Scientist: The target is the Ktr system potassium uptake protein A from Planctomycetota, and the binder is a 66-residue minibinder.
Target sequence: MKSFVIVGLGRFGQCMLDSLIRRKCEVLVIDQDEDKIQWARDRATKAIKVDALNQELFTELLPDKVECAIVDLGDAMERSILVTNHLKKCGIEKIVVEAVNREHAEILEIVGATRIVYPEEEAAEHLAGLLAGGGALDFFAVSERFGMVEIPVPRDWAGKKPIELKLREKAGIEVVAVRSPTTDSSQENWQLLTGEYVFNPSDIVIVAGSSEGIGRLTKD
Starting binder sequence: MSKEQSEKLEELIEMIKIMAGLLKQGDTEGLRKKVEDFKKFMEENPDVRTPAFDDILNDFEEEVNS

Backbone model:
Amino acid sequence: MKSFVIVGLGRFGQCMLDSLIRRKCEVLVIDQDEDKIQWARDRATKAIKVDALNQELFTELLPDKVECAIVDLGDAMERSILVTNHLKKCGIEKIVVEAVNREHAEILEIVGATRIVYPEEEAAEHLAGLLAGGGALDFFAVSERFGMVEIPVPRDWAGKKPIELKLREKAGIEVVAVRSPTTDSSQENWQLLTGEYVFNPSDIVIVAGSSEGIGRLTKD
Amino acid sequence: MSKEQSEKLEELIEMIKIMAGLLKQGDTEGLRKKVEDFKKFMEENPDVRTPAFDDILNDFEEEVNS
């Protein structure tokens, strides 16, 4: 059973709590706000009202083994930096922090954050890609020359091997990864394509290539 | 695919998502750092390095240097 610590119950922190508990993880939640702690008390493994800057008390509350710490202190950039540094000093190897901007993220990385997230911007980018891209389930970086999309496998690929399609030669695109939708239990669904892989009609693929090639693919 | 390879692949995909976000934000310095992380990760993990990932790296490097 994996143990997590969430410091701060902003929207990202609340969503992380719900998602981790649904996955049968142990979650310690720390926040100064009484109402947020009362909300969390029946959801988290443990919810404690404490100032995370009280380093002595915070250190004593931590489980012996923490898989990952999540810091969501919103616009309190200075507090998020100090808490991140303390978590690093406590020996926590994986520290995910919501950043407000690039300057904030740079400092967070210096003091120990191992992953920076921008949840609202990431969600907006995904949705904008779907709305503008025509059939794409997820739409990653697009520049004038380069695009990348997460799409359902095109109908005419089903039952064929990647080598039979010659996508790089004919369309200027490559399949980066494939997954077959299954139950929620399969986080390891992304796979590299082997030469023997045969596309399933229900597959989802990540495709990269020229913006022109991506555009033609997403219209089919 | 081993459990270890699957975890490495997921990390590469996550790095790409982060780089795409940084590019859209116009965060060139953040993008440069993450591109170096991505490159180093592929050099350290050749079992999950593919021509597709190399092409992605090249495209992001061009964006950083433009």
Both the structures and the binding changes we discuss are computed predictions, not measurements.
The first variant carries two swaps, L9E in the binder's helix 1 and E29K in its helix 2. In the start, L9 packs against W190, Q191 and L192 of the target, while E29 lies against the target's R102 with the like-charged E106 nearby. How does the variant fare?

Colleague: It is predicted to weaken binding, so the start remains the reference. The model finds no placement it trusts for E9 or K29, so there are no new contacts to compare. A plausible reason is that E9 puts a charge where a greasy side chain had met W190 and L192. The two swaps come together, though, so the loss can't be pinned on either.

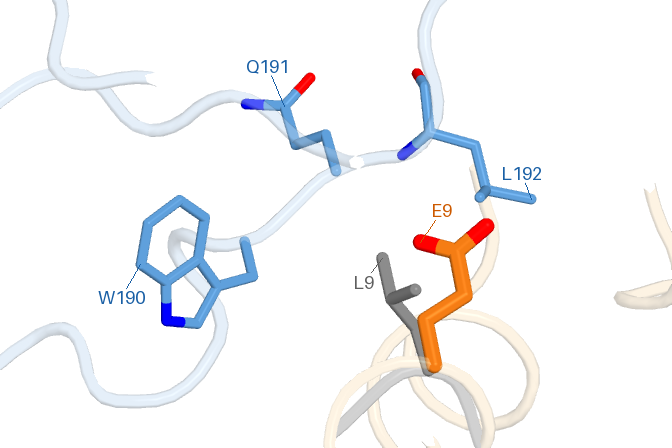
L9E in close-up, with the old side chain in gray, the new one in orange and the target's W190, Q191 and L192 in blue. Throughout, dashed lines are the polar contacts of just the one model drawn; the description keeps to bonds found in a majority of the models.

Scientist: Next is D27Q alone, in the loop after helix 1. D27 forms a salt bridge with the target's R102. What happens without that charge?

Colleague: The swap is computed to be roughly neutral, and D27 stays in the reference. Q27 gives up the salt bridge and rests on the target's I116 instead. Elsewhere, the binder's K17 and K24 pick up salt bridges with the target's D138 and E125, and its E10 now touches W190. Those gains may offset the lost charge pair.

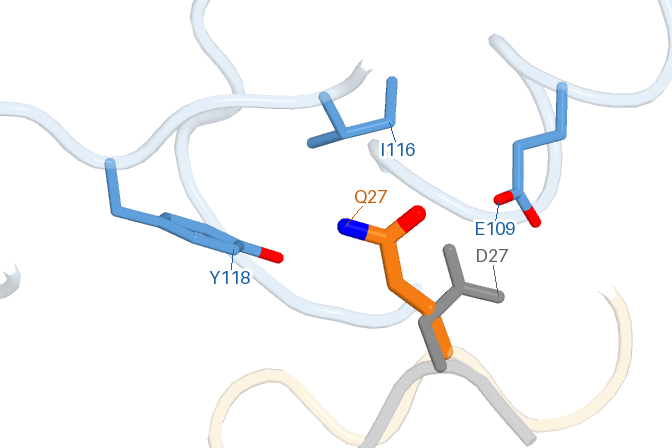
D27Q in close-up, with the target's E109, I116 and Y118.

Scientist: Back to position 9, with L9I on its own. That keeps the side chain greasy and changes only its shape. Does it matter?

Colleague: It is computed to be favorable, by a plain margin, and I9 joins the reference. I9 packs on the same three target residues as L9 did: W190, Q191 and L192. Elsewhere, K17 gains a salt bridge with the target's D138 and E62 loses one with R145. The contacts don't show clearly why isoleucine does better.

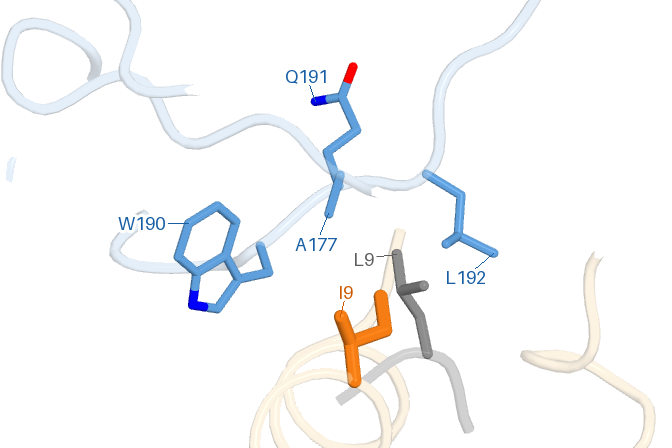
L9I in close-up, with the target's A177, W190, Q191 and L192.

Scientist: The next variant has three swaps: S6K in helix 1, and A52S and I56V in helix 3. S6 packs on the target's N189, and its side chain hydrogen-bonds to the backbone of W190. A52 packs on E174 and V176 and makes a backbone hydrogen bond to E174, while I56 packs on F146 and A208.

Colleague: Binding is predicted to weaken greatly, so none of the three is kept. The model gives no reliable placement for K6, S52 or V56. Without one, the contacts can't say which swap does the damage.

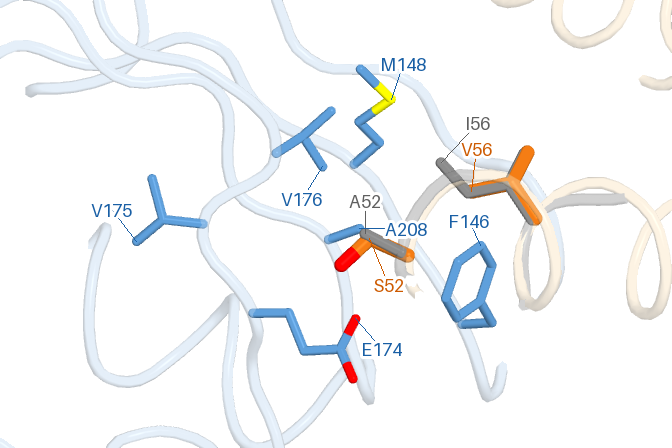
A52S and I56V in close-up, with the target's F146, M148, E174, V175, V176 and A208.

Scientist: Position 52 comes up again, now as A52H, paired with K3L near the start of helix 1. K3 has no steady contact with the target.

Colleague: This variant is computed to be unfavorable, and the reference is unchanged. Neither new side chain is placed with confidence. Histidine is much bulkier than alanine, so crowding against E174 and V176 is a possible reason, but K3L is not tested separately.

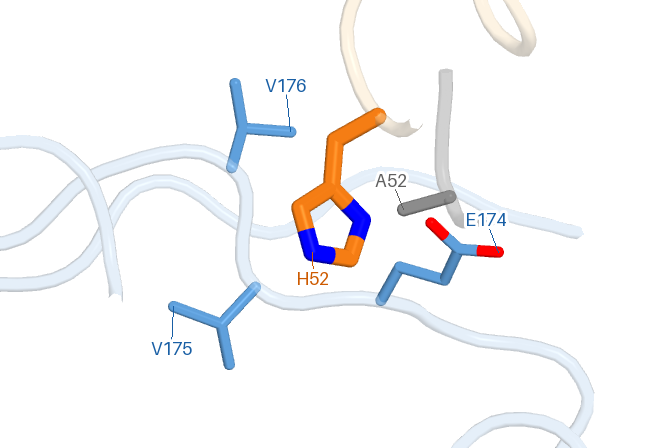
A52H in close-up, with the target's E174, V175 and V176.

Scientist: What about two greasy swaps in helix 1, Q5L and E10I? Q5 makes no steady contact, and E10 lies against the target's W190.

Colleague: Together they are predicted to leave binding about where it was, so Q5 and E10 stay. L5 only grazes L192, and I10 still packs on W190. In helix 3, D55 gains contact with the target's E174 and F60 with F146. Little changes at the swapped positions themselves, which fits the flat result.

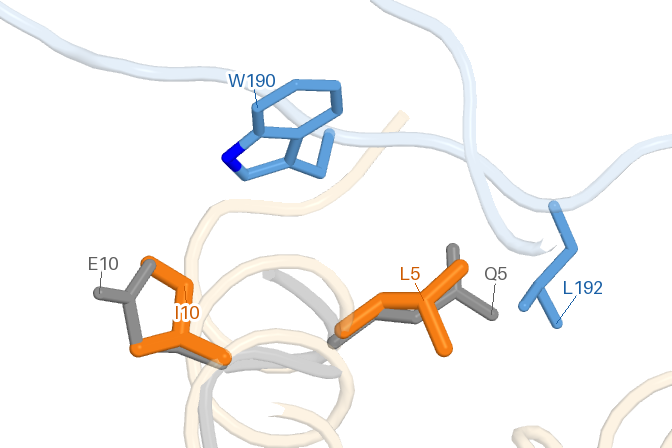
Q5L and E10I in close-up, with the target's W190 and L192.

Scientist: Position 10 can also go polar without a charge. This variant has E10N, plus D59N in helix 3, where D59 packs on the target's F146.

Colleague: The pair is predicted to strengthen binding by a large margin, and both swaps enter the reference. The side chain of N10 hydrogen-bonds to the backbone of the target's E188 and W190, which E10 did not do. N59 still packs on F146. Nearby, I56 gains contact with M148 and V176, and K24 with E125, while K17 loses its salt bridge with D138. The new hydrogen bonds are a likely contributor, but D59N also removes a charge and the two are never separated.

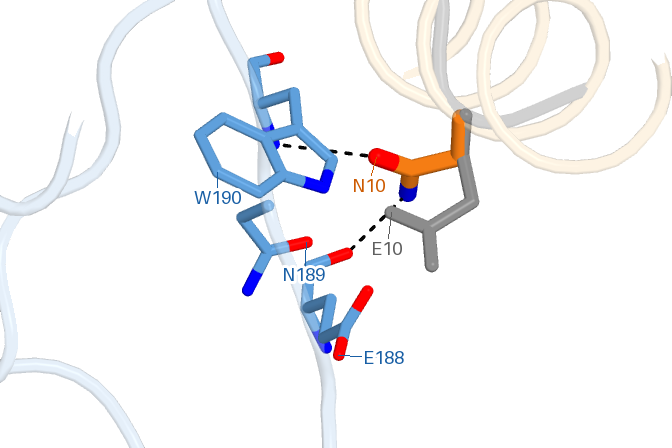
E10N in close-up, with the target's E188, N189 and W190.

Scientist: Now two charged residues become leucine: K24L in helix 1 and D55L in helix 3. K24 pairs with the target's E125. D55 pairs with R168, although the like-charged E174 is close by.

Colleague: That is computed to be unfavorable, so K24 and D55 remain. Both salt bridges disappear. L24 just brushes F140, and L55 packs on F146. The binder's L23 and F60 gain contact with F140, but K17 loses it, and A52 no longer packs on E174. The lost charge pairs probably outweigh the added greasy contact, though the cost can't be divided between the two swaps.

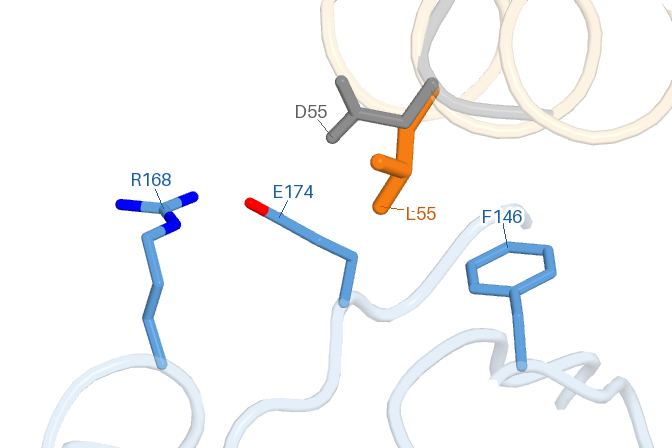
D55L in close-up, with the target's F146, R168 and E174.

Scientist: Two more helix 1 positions follow, as I16L and A20D. I16 packs on the target's M148 and A20 on F140.

Colleague: No clear change is predicted, and the reference keeps I16 and A20. L16 touches M148 only lightly, D20 still packs on F140, and K24 loses its packing on E125. The main partners stay the same, which may be why the net effect is small.

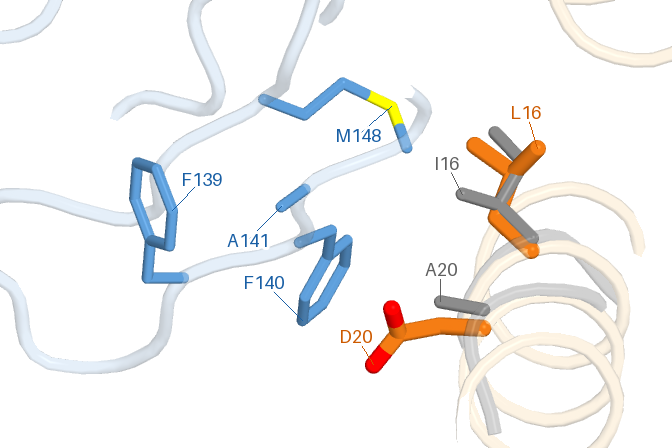
I16L and A20D in close-up, with the target's F139, F140, A141 and M148.

Scientist: I13Q is a single swap in the middle of helix 1. I13 packs on the target's W190 and I206.

Colleague: It is predicted to weaken binding severely, and I13 stays. No trustworthy placement emerges for Q13. Because this swap stands alone, the loss belongs to it. The likely reason is that a polar side chain is a poor match for a greasy spot between W190 and I206.

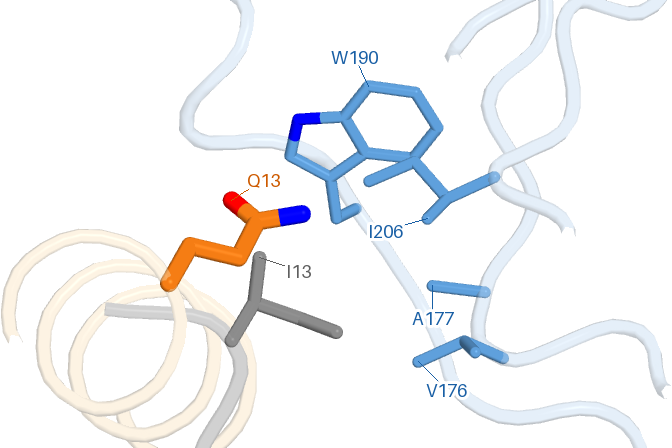
I13Q in close-up, with the target's V176, A177, W190 and I206.

Scientist: I56V returns, this time with E63A, also in helix 3. In the reference, I56 packs on F146, M148, V176 and A208, and E63 packs on V142 and S143.

Colleague: The variant is computed to be about equal to the reference, which does not change. V56 keeps only M148, A63 hardly reaches V142, K24 loses its packing on E125, and the binder shifts its position somewhat. The contacts alone would suggest a loss, so they don't explain the even result.

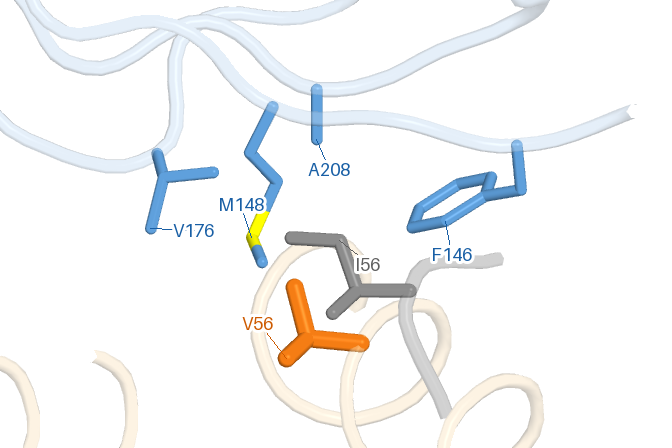
I56V in close-up, with the target's F146, M148, V176 and A208.

Scientist: I56V appears once more, now with M1D and N59T. M1 packs on the target's Q191 and L192, and N59 on F146.

Colleague: This trio is computed to be highly unfavorable, and all three swaps are dropped. D1 and V56 have no steady contact with the target, and K24 again loses E125. T59 does pack on both V142 and F146. Putting a charge in place of greasy M1 may contribute, but no variant tests M1D by itself.

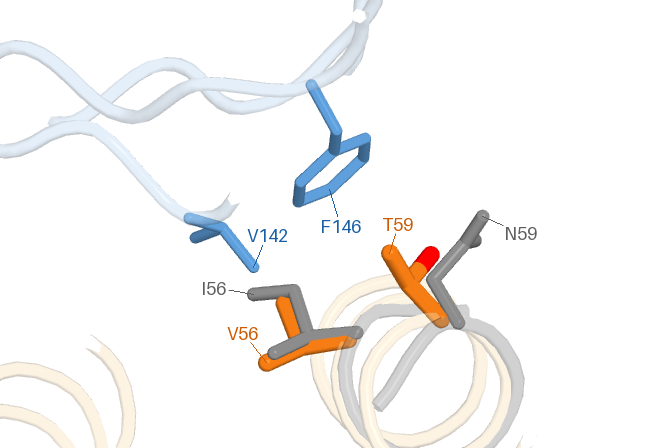
I56V and N59T in close-up, with the target's V142 and F146.

Scientist: The next three swaps are milder in character: I9M and I16M in helix 1, and A52T in helix 3.

Colleague: Predicted binding is essentially unchanged, so the reference stands. M9 holds W190, Q191 and L192, M16 adds V176 to M148, and T52 still packs on E174 and V176. K24 loses its packing on E125. The swapped positions keep their target partners, which fits the neutral outcome.

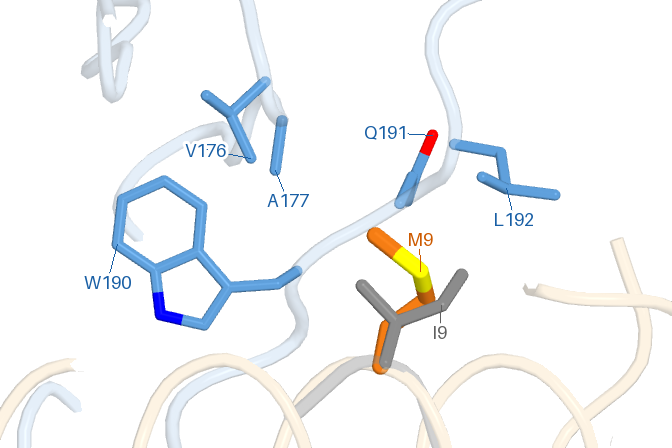
I9M in close-up, with the target's V176, A177, W190, Q191 and L192.

Scientist: And L12A with N59H? L12 has no steady contact with the target, while N59 packs on F146.

Colleague: They are predicted to make no real difference, and neither is adopted. A12 touches nothing steadily, H59 still packs on F146, and K24 loses E125. With the contact at position 59 preserved, a small effect is unsurprising.

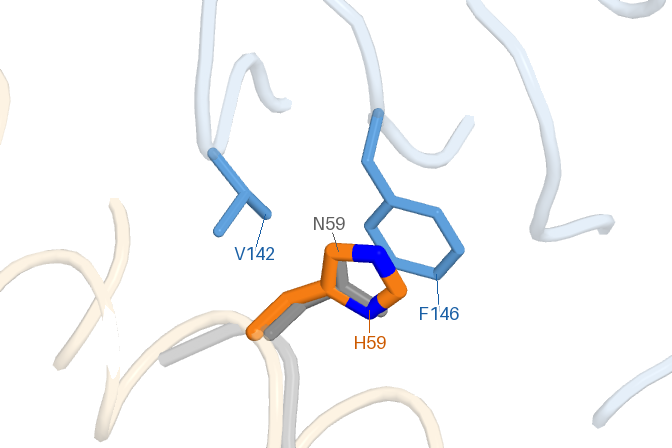
N59H in close-up, with the target's V142 and F146.

Scientist: This variant has three helix 1 swaps: S6R, E11W and I16L. S6 barely reaches the target's N189 and W190, E11 has no steady contact, and I16 packs on M148.

Colleague: The trio is predicted to strengthen binding, by a plain margin, and all three swaps are carried forward. Yet the listed contacts hardly move: R6 grazes the same two residues, W11 still has no steady partner, and L16 packs on M148. They don't explain the gain or show which swap brings it.

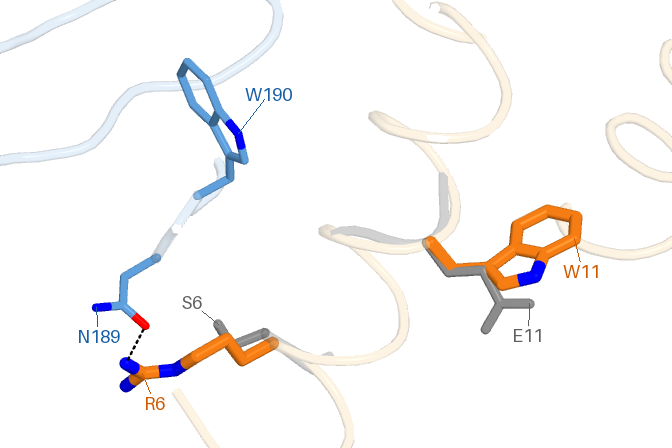
S6R and E11W in close-up, with the target's N189 and W190.

Scientist: Which design is best overall, then?

Colleague: It is this last one, carrying S6R, L9I, E10N, E11W, I16L and D59N. It is predicted to bind far better than the start.
Final binder sequence: MSKEQREKINWLIEMLKIMAGLLKQGDTEGLRKKVEDFKKFMEENPDVRTPAFDDILNNFEEEVNS

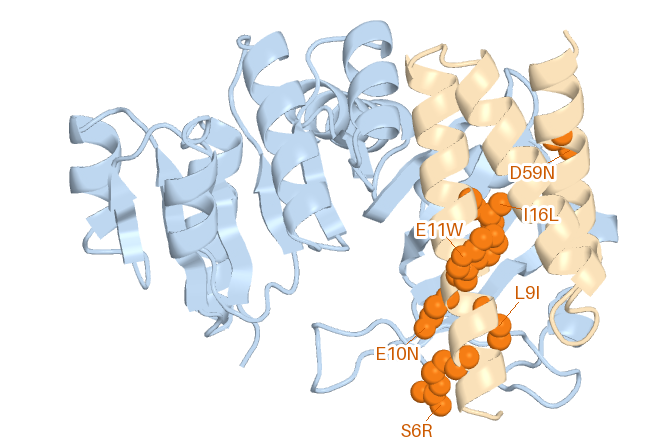
The whole final complex, with the target in pale blue, the binder in pale orange and the side chains that differ from the start shown as orange spheres.

Scientist: What does this target want from a binder?

Colleague: The predictions favor a greasy face on helix 1. I13, against W190 and I206, is the clearest case, since glutamine alone is very costly there. Position 9 also suits a greasy side chain against W190, Q191 and L192: isoleucine beats leucine, methionine is tolerated alongside other swaps, and glutamate appears in a losing pair. Position 16 accepts isoleucine, leucine or methionine against M148.

At position 10, asparagine is favored for its hydrogen bonds to the backbone of E188 and W190, although its gain is shared with D59N. On helix 3, position 52 appears to want a modest side chain beside E174 and V176. Alanine is the safe choice, threonine is tolerated in company, and serine and histidine occur only in losing combinations. I56 packs well on F146, M148, V176 and A208, but valine there gives mixed results depending on its companions.

For charge, the predictions support keeping D55 opposite R168 and K24 near E125, since losing both together is unfavorable. E14 pairs with R115 in the final design but is never varied. D27 opposite R102 looks replaceable. Above all, avoid polar or charged side chains where the binder meets W190 and its greasy neighbors, unless, like N10, they find a hydrogen-bonding partner.